Interviewer: Which surface of the target does the binder cover?

Designer: Mostly a face of beta strands and adjoining loops on a cytosolic protein from Bacillaceae. The binder, an 87-residue helical miniprotein, lays its first helix across it. All structures and binding effects here are computed, and however plausible, none is measured.

Interviewer: The target's sequence is MNRFKKQCETSDNHKEPELRTRYYKANFQQVFQTVEKILGTDPSVTVVSISSEHGEISAETHDGIPAFLVVTVITLRPYETAVDILLSSEKFYIAGAYPIIKNKVSDLYSKLGESLPAAGSGKYGN

The starting binder, our first reference, is MEDEEIERRRRYRRNRRILIAYVYFYVKAILKKNGNFDREELARLADKLLELVREYFRENGLDFAEYDFTRENFLEIMEEIRDRLLQ

Each variant is compared with the reference, the best design up to that point. Does R17Q+Y24F+Y56E make a weaker binder?

Designer: Yes, a much weaker one is predicted. In the first helix, Gln17 keeps a hydrogen bond to target Thr72 but lacks arginine's charge, and both Arg17's and Arg14's salt bridges to target Glu9 disappear. Phe24 has no hydroxyl to bond with target Glu60. Position 56, in the second helix, makes no steady contact either way. The lost polar pairings probably explain the drop.

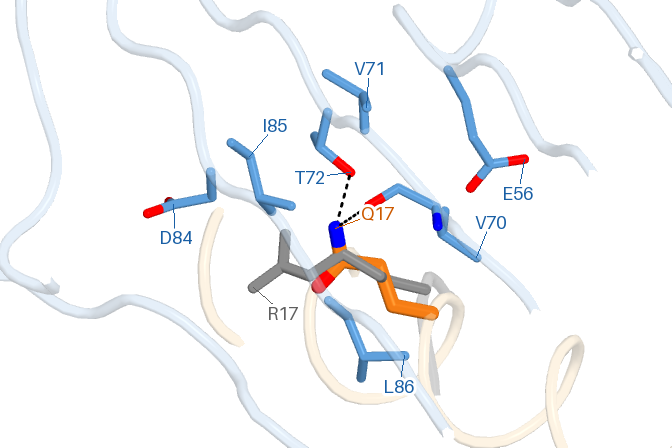
R17Q near target Val70, Thr72 and Leu86, with the old side chain gray, the new one orange and target residues blue. Throughout, dashed lines are the polar contacts of just the one model drawn; the text follows the consensus of the predictions, so the two can differ.

Interviewer: Would R13M+Y26H+Y56F loosen the binder's grip?

Designer: No, the modelled grip stays about the same. Arg13, in the first helix, hydrogen-bonds to the backbone of target His54 and Val73. Methionine gives up those bonds but still lies against His54 and Thr72 and adds Ile74, so nonpolar contact may compensate. His26 stays off the target, and Phe56 only grazes it. We keep the reference.

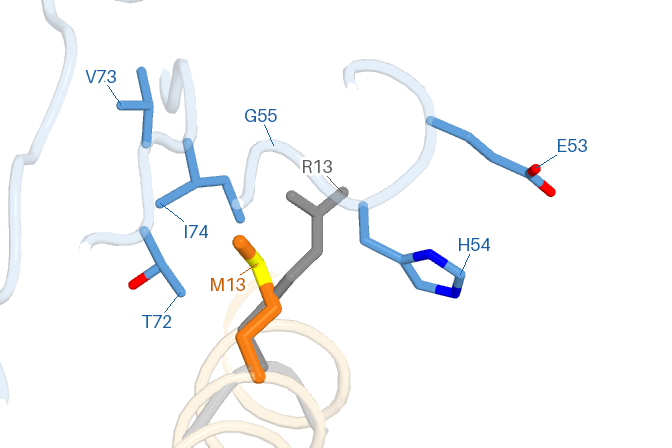
R13M beside target His54, Thr72, Val73 and Ile74.

Interviewer: Does R13M+R17L+R84Y undermine what the reference does well?

Designer: Yes, predicted binding falls. Leu17 retains nonpolar contact with target Val70, Thr72 and Leu86, but can neither pair with Glu9's charge nor hydrogen-bond to Thr72. Tyr84, in the third helix, gains a hydrogen bond to target Glu60. Since R13M appeared in a neutral variant, I suspect Leu17, although Tyr84 could contribute.

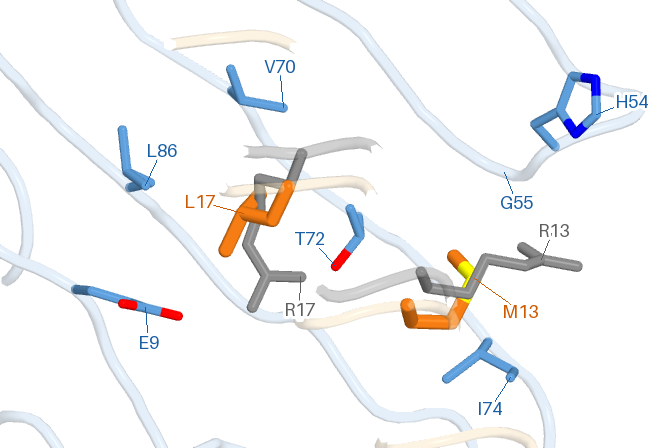
R17L and R13M with target Glu9, Val70, Thr72, Ile74 and Leu86.

Interviewer: Is R16N+A21L+F25Y expected to increase affinity?

Designer: No, a large decrease is expected. All three lie in the first helix. Asn16 is short and neutral, losing arginine's salt bridge to target Glu56. Leu21 extends alanine's contact with target Phe68 to Leu86 and Ser88. Tyr25 bonds to Ser88's backbone but leaves target Phe4 and Phe68, so lost aromatic packing may add to the cost.

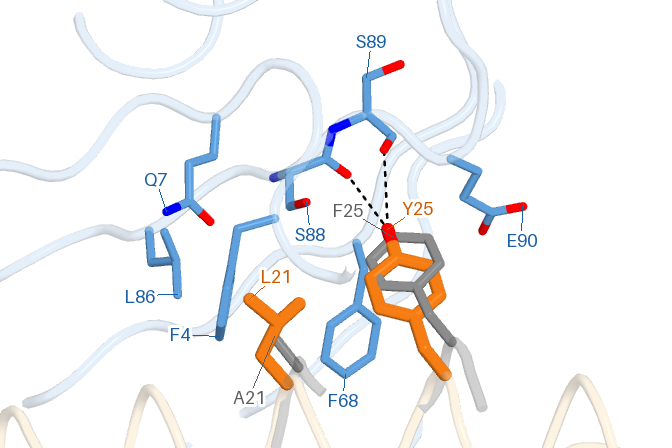
F25Y and A21L among target Phe4, Phe68, Leu86, Ser88 and Glu90.

Interviewer: In short, what is the expected effect of E2N+R16Y+A21L?

Designer: It is expected to diminish binding. Tyr16 rests on target His54 and Glu56 as arginine does, but without the salt bridge. Leu21 again reaches target Leu86, while the binder's Phe25 loses target Ser88, perhaps through crowding. Position 2, in the opening loop, has no steady contact before or after.

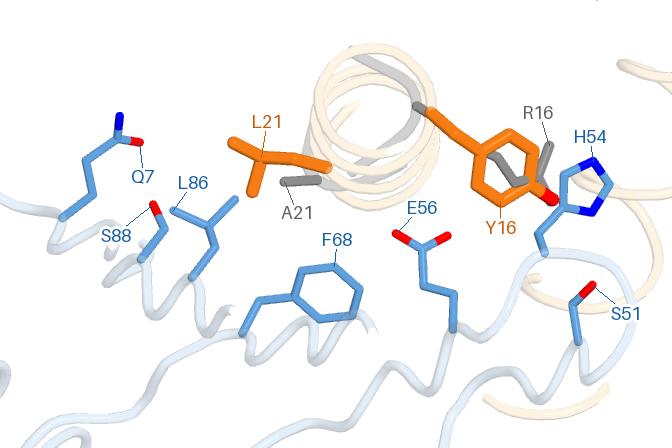
A21L and R16Y with target His54, Glu56, Phe68 and Leu86.

Interviewer: Does R16A+A21L+N60H weaken the binder?

Designer: Yes, it is predicted to be weaker. Ala16 hardly reaches target Glu56, Leu21 touches target Leu86 and Ser88 instead of Phe68, and His60 in the second helix stays clear of the target. Leu21 has so far always come with the loss of Arg16, so their effects can't be separated.

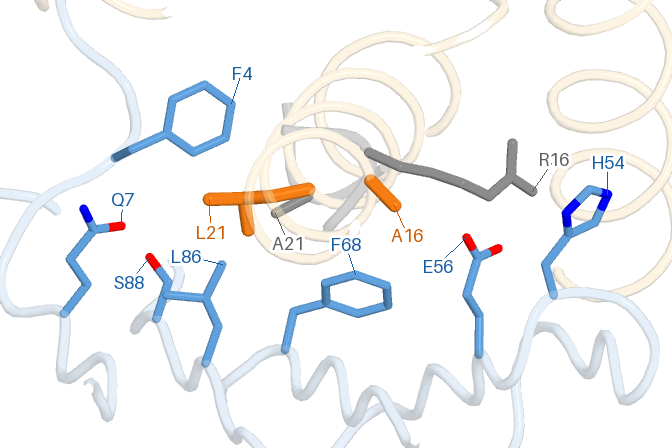
A21L and R16A with target Glu56, Phe68, Leu86 and Ser88.

Interviewer: If R9M+Y24K+R84V were made, would it lose grip?

Designer: Yes, the computed grip loosens sharply. Met9, in the first helix, keeps target Ile74 but drops arginine's bond to the backbone of Thr75. Val84 still touches target Val48. Lys24 replaces tyrosine's hydrogen bond to target Glu60 with a salt bridge, yet neighbouring Phe25 loses target Phe68. A flexible lysine may support that aromatic cluster less well than a ring.

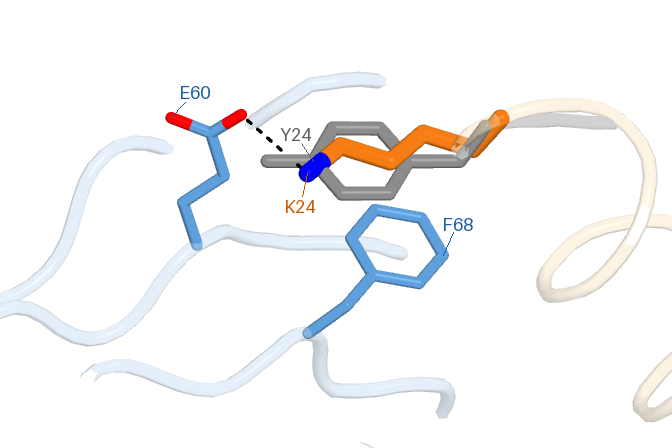
Y24K next to target Glu60 and Phe68.

Interviewer: Does E2L+R9L+A21N undermine the reference's strengths?

Designer: No, it builds on them, with stronger predicted binding. Leu2 meets target Tyr124, where glutamate had no steady partner. Asn21 trades alanine's contact with target Phe68 for Leu86 and a hydrogen bond to Ser88, which its amide suits. Leu9 only brushes target Ile74 and loses the Thr75 bond, but the binder's Arg10 and Arg13 now lie against Ile74, and Arg13 also bonds to target Glu53's backbone. The credit can't be divided, and all three changes enter the new reference.

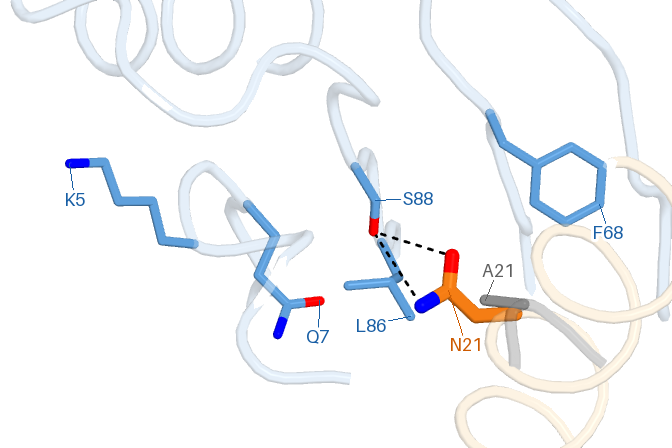
A21N near target Phe68, Leu86 and Ser88.

Interviewer: Should R16T+R17L+L49M raise affinity?

Designer: No, a steep fall is expected, and the predicted placement is too uncertain to describe new contacts. The variant removes the arginines that pair with target Glu56 and Glu9, which is a plausible cause. Leu49, in the second helix, has no steady target contact in the reference.

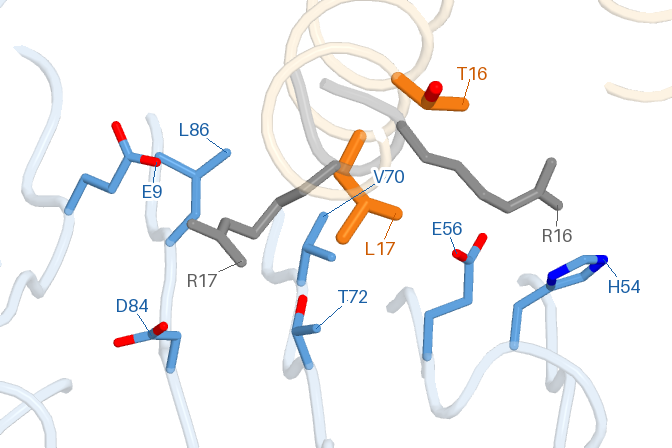
R17L and R16T with target Glu9, His54, Glu56 and Thr72.

Interviewer: What should I6E+F37L+E80T do to binding?

Designer: It is expected to enhance it. Early in the first helix, Ile6 rests on target Leu76, whereas Glu6 forms a salt bridge with the adjacent Arg77. Loop position 37 stays off the target, and Thr80 in the third helix only skims target Val48 and Ser49. The new charge pair is the likeliest reason, though it isn't isolated. This becomes the reference.

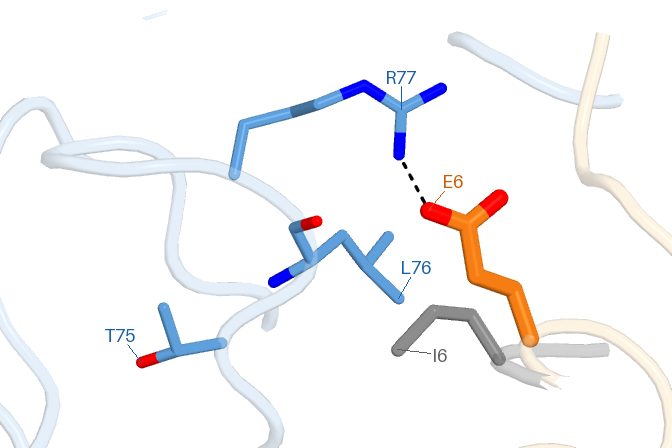
I6E beside target Leu76 and Arg77.

Interviewer: Does E6K+R17W+R84L give a weaker binder?

Designer: Yes, far weaker by prediction. Lys6 returns to target Leu76 and puts a positive charge near Arg77, ending that salt bridge. Trp17 spreads over the target's strands but forfeits the Glu9 bridge and Thr72 hydrogen bond. Leu84 shifts from target Val48 to Thr46 and loses arginine's bond to Val47's backbone. Nonpolar contact apparently can't replace these pairings.

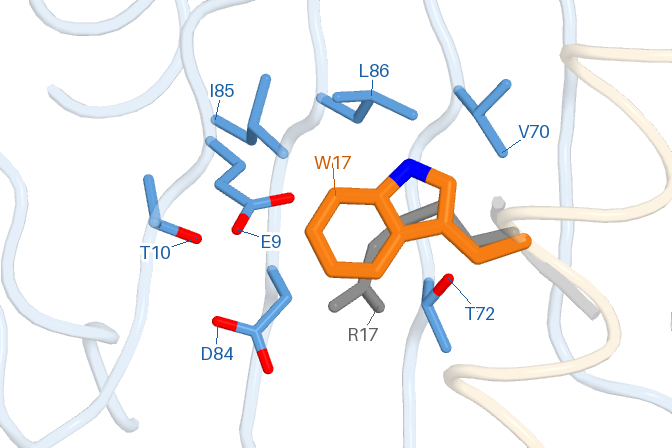
R17W among target Glu9, Val70, Thr72, Asp84 and Leu86.

Interviewer: Would L9Y+R16Y+R17A cost the binder some grip?

Designer: Yes, its modelled grip loosens. Tyr9 touches target Ile74 just as leucine does. Tyr16 again lacks the bridge to target Glu56. Ala17 bonds to Glu56 through its own backbone and keeps target Val70, but loses Glu9, Thr72 and Leu86. Again, the missing charges seem the likely cause.

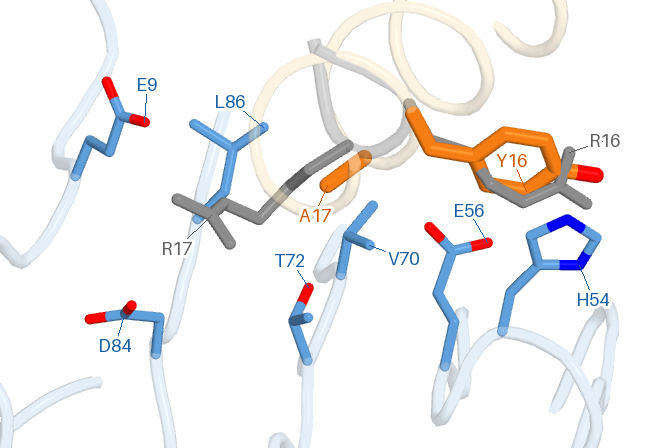
R17A and R16Y with target Glu9, Glu56, Val70 and Thr72.

Interviewer: Does R10Y+Y12F+R16T undercut the reference?

Designer: Yes, predicted binding drops a long way. Arg10, in the first helix, bridges target Asp12 and Asp84 and hydrogen-bonds to Tyr23. Tyr10 bonds to both aspartates and Thr21, but offers no countercharge. Phe12 keeps tyrosine's contact with target His54. Thr16 loses His54 and the Glu56 bridge, and the binder's Arg13 sheds bonds to the target's backbone, so the damage may be shared.

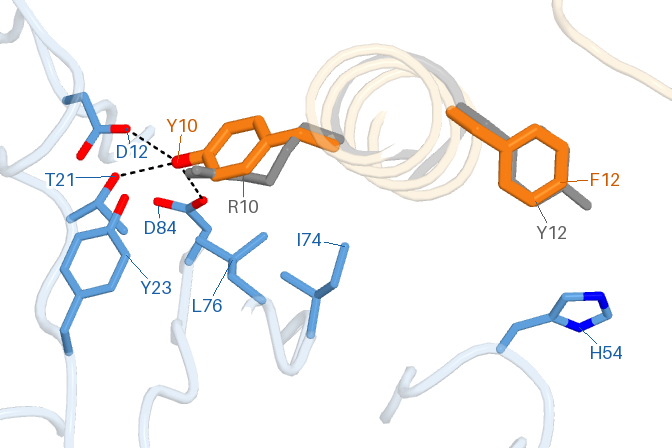
R10Y and Y12F with target Asp12, Thr21, His54 and Asp84.

Interviewer: Is higher affinity expected from E6D+R10W+Y24H?

Designer: No, a decrease is expected. Asp6 preserves the bridge to target Arg77, and His24 preserves the contacts with target Glu60 and Phe68. Trp10 lies against target Tyr23, Ile74 and Leu76, among others, but abandons both aspartates. That points to Arg10's charge as the main loss.

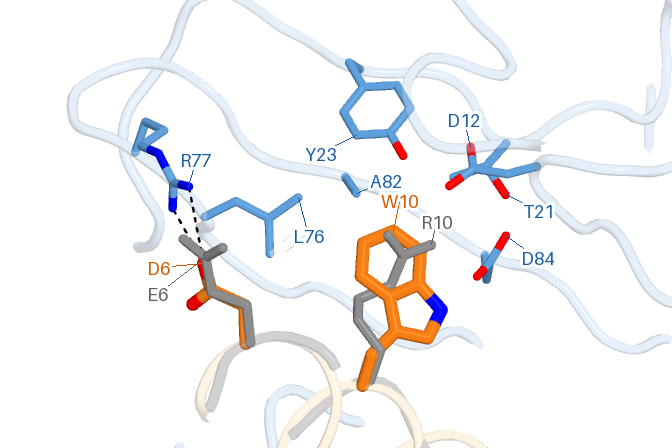
R10W and E6D with target Asp12, Tyr23, Leu76, Arg77 and Asp84.

Interviewer: Briefly, what effect is expected from I20V+R54K+R84K?

Designer: Binding is expected to improve. In the first helix, Ile20 touches target Glu56 and Phe68, while the smaller Val20 sits on Phe68 and Val70, possibly a better nonpolar fit. The binder's Arg17 also gains contact with target Asp84. Lys54, in the second helix, stays off the target, and Lys84 keeps target Val48 but loses the bond to Val47. These small shifts don't fully explain the gain. All three changes carry forward.

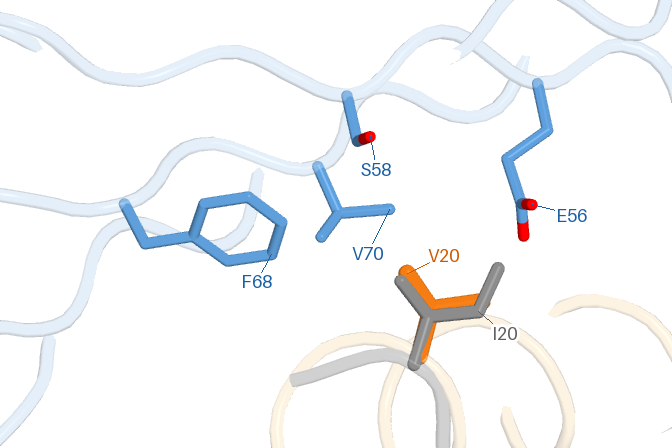
I20V near target Glu56, Phe68 and Val70.

Interviewer: Does R13W+R14N+N21F make the binder weaker?

Designer: Yes, much weaker in the prediction. Trp13 keeps target Thr72 and Ile74 but loses His54 and the backbone bonds. Methionine seemed tolerable there, so bulk may be an issue. Asn14, next along the helix, gives up the salt bridge to target Glu9. Phe21 adds target Phe4 and Phe68 but can't hydrogen-bond to Ser88. Any of these could contribute.

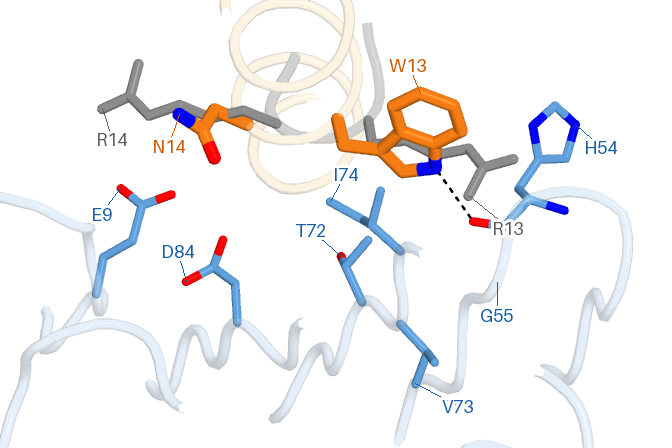
R13W and R14N with target Glu9, His54, Thr72 and Ile74.

Interviewer: Which design is best overall?

Designer: The one combining E2L+R9L+A21N, I6E+F37L+E80T and I20V+R54K+R84K. It is predicted to bind far better than the start, with a confidently modelled interface.

Its sequence is MLDEEEERLRRYRRNRRILVNYVYFYVKAILKKNGNLDREELARLADKLLELVKEYFRENGLDFAEYDFTRENFLEIMETIRDKLLQ

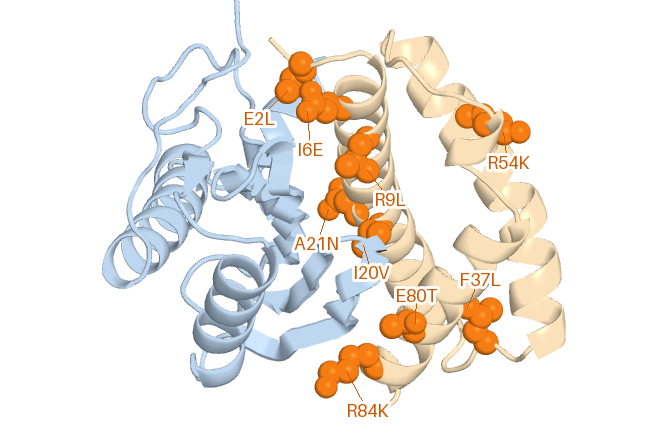
The whole final complex, with the target pale blue, the binder pale orange and side chains that differ from the start as orange spheres.

Interviewer: What does this target want from a binder?

Designer: The predictions favor a first helix whose arginines meet the target's acids: Arg10 with Asp12 and Asp84, Arg14 and Arg17 with Glu9, and Arg16 with Glu56. Binder position 6 calls for the opposite charge, facing target Arg77. Arg13 bonds to the target's backbone, though methionine may serve.

Around target Phe68, they favor a compact Val20, an Asn21 bonding to target Ser88, a Tyr24 bonding to target Glu60, and an aromatic Phe25. At the edges, Leu2 covers target Leu76 and Tyr124, Leu9 meets Ile74, Tyr12 meets His54, and Lys84 meets Val48.

Above all, they argue against trading Arg10, Arg16 or Arg17 for neutral side chains, even large ones with broad contact. Every variant doing so has weaker predicted binding. Because the changes come in groups, those recurring patterns are firmer than the case for any single substitution.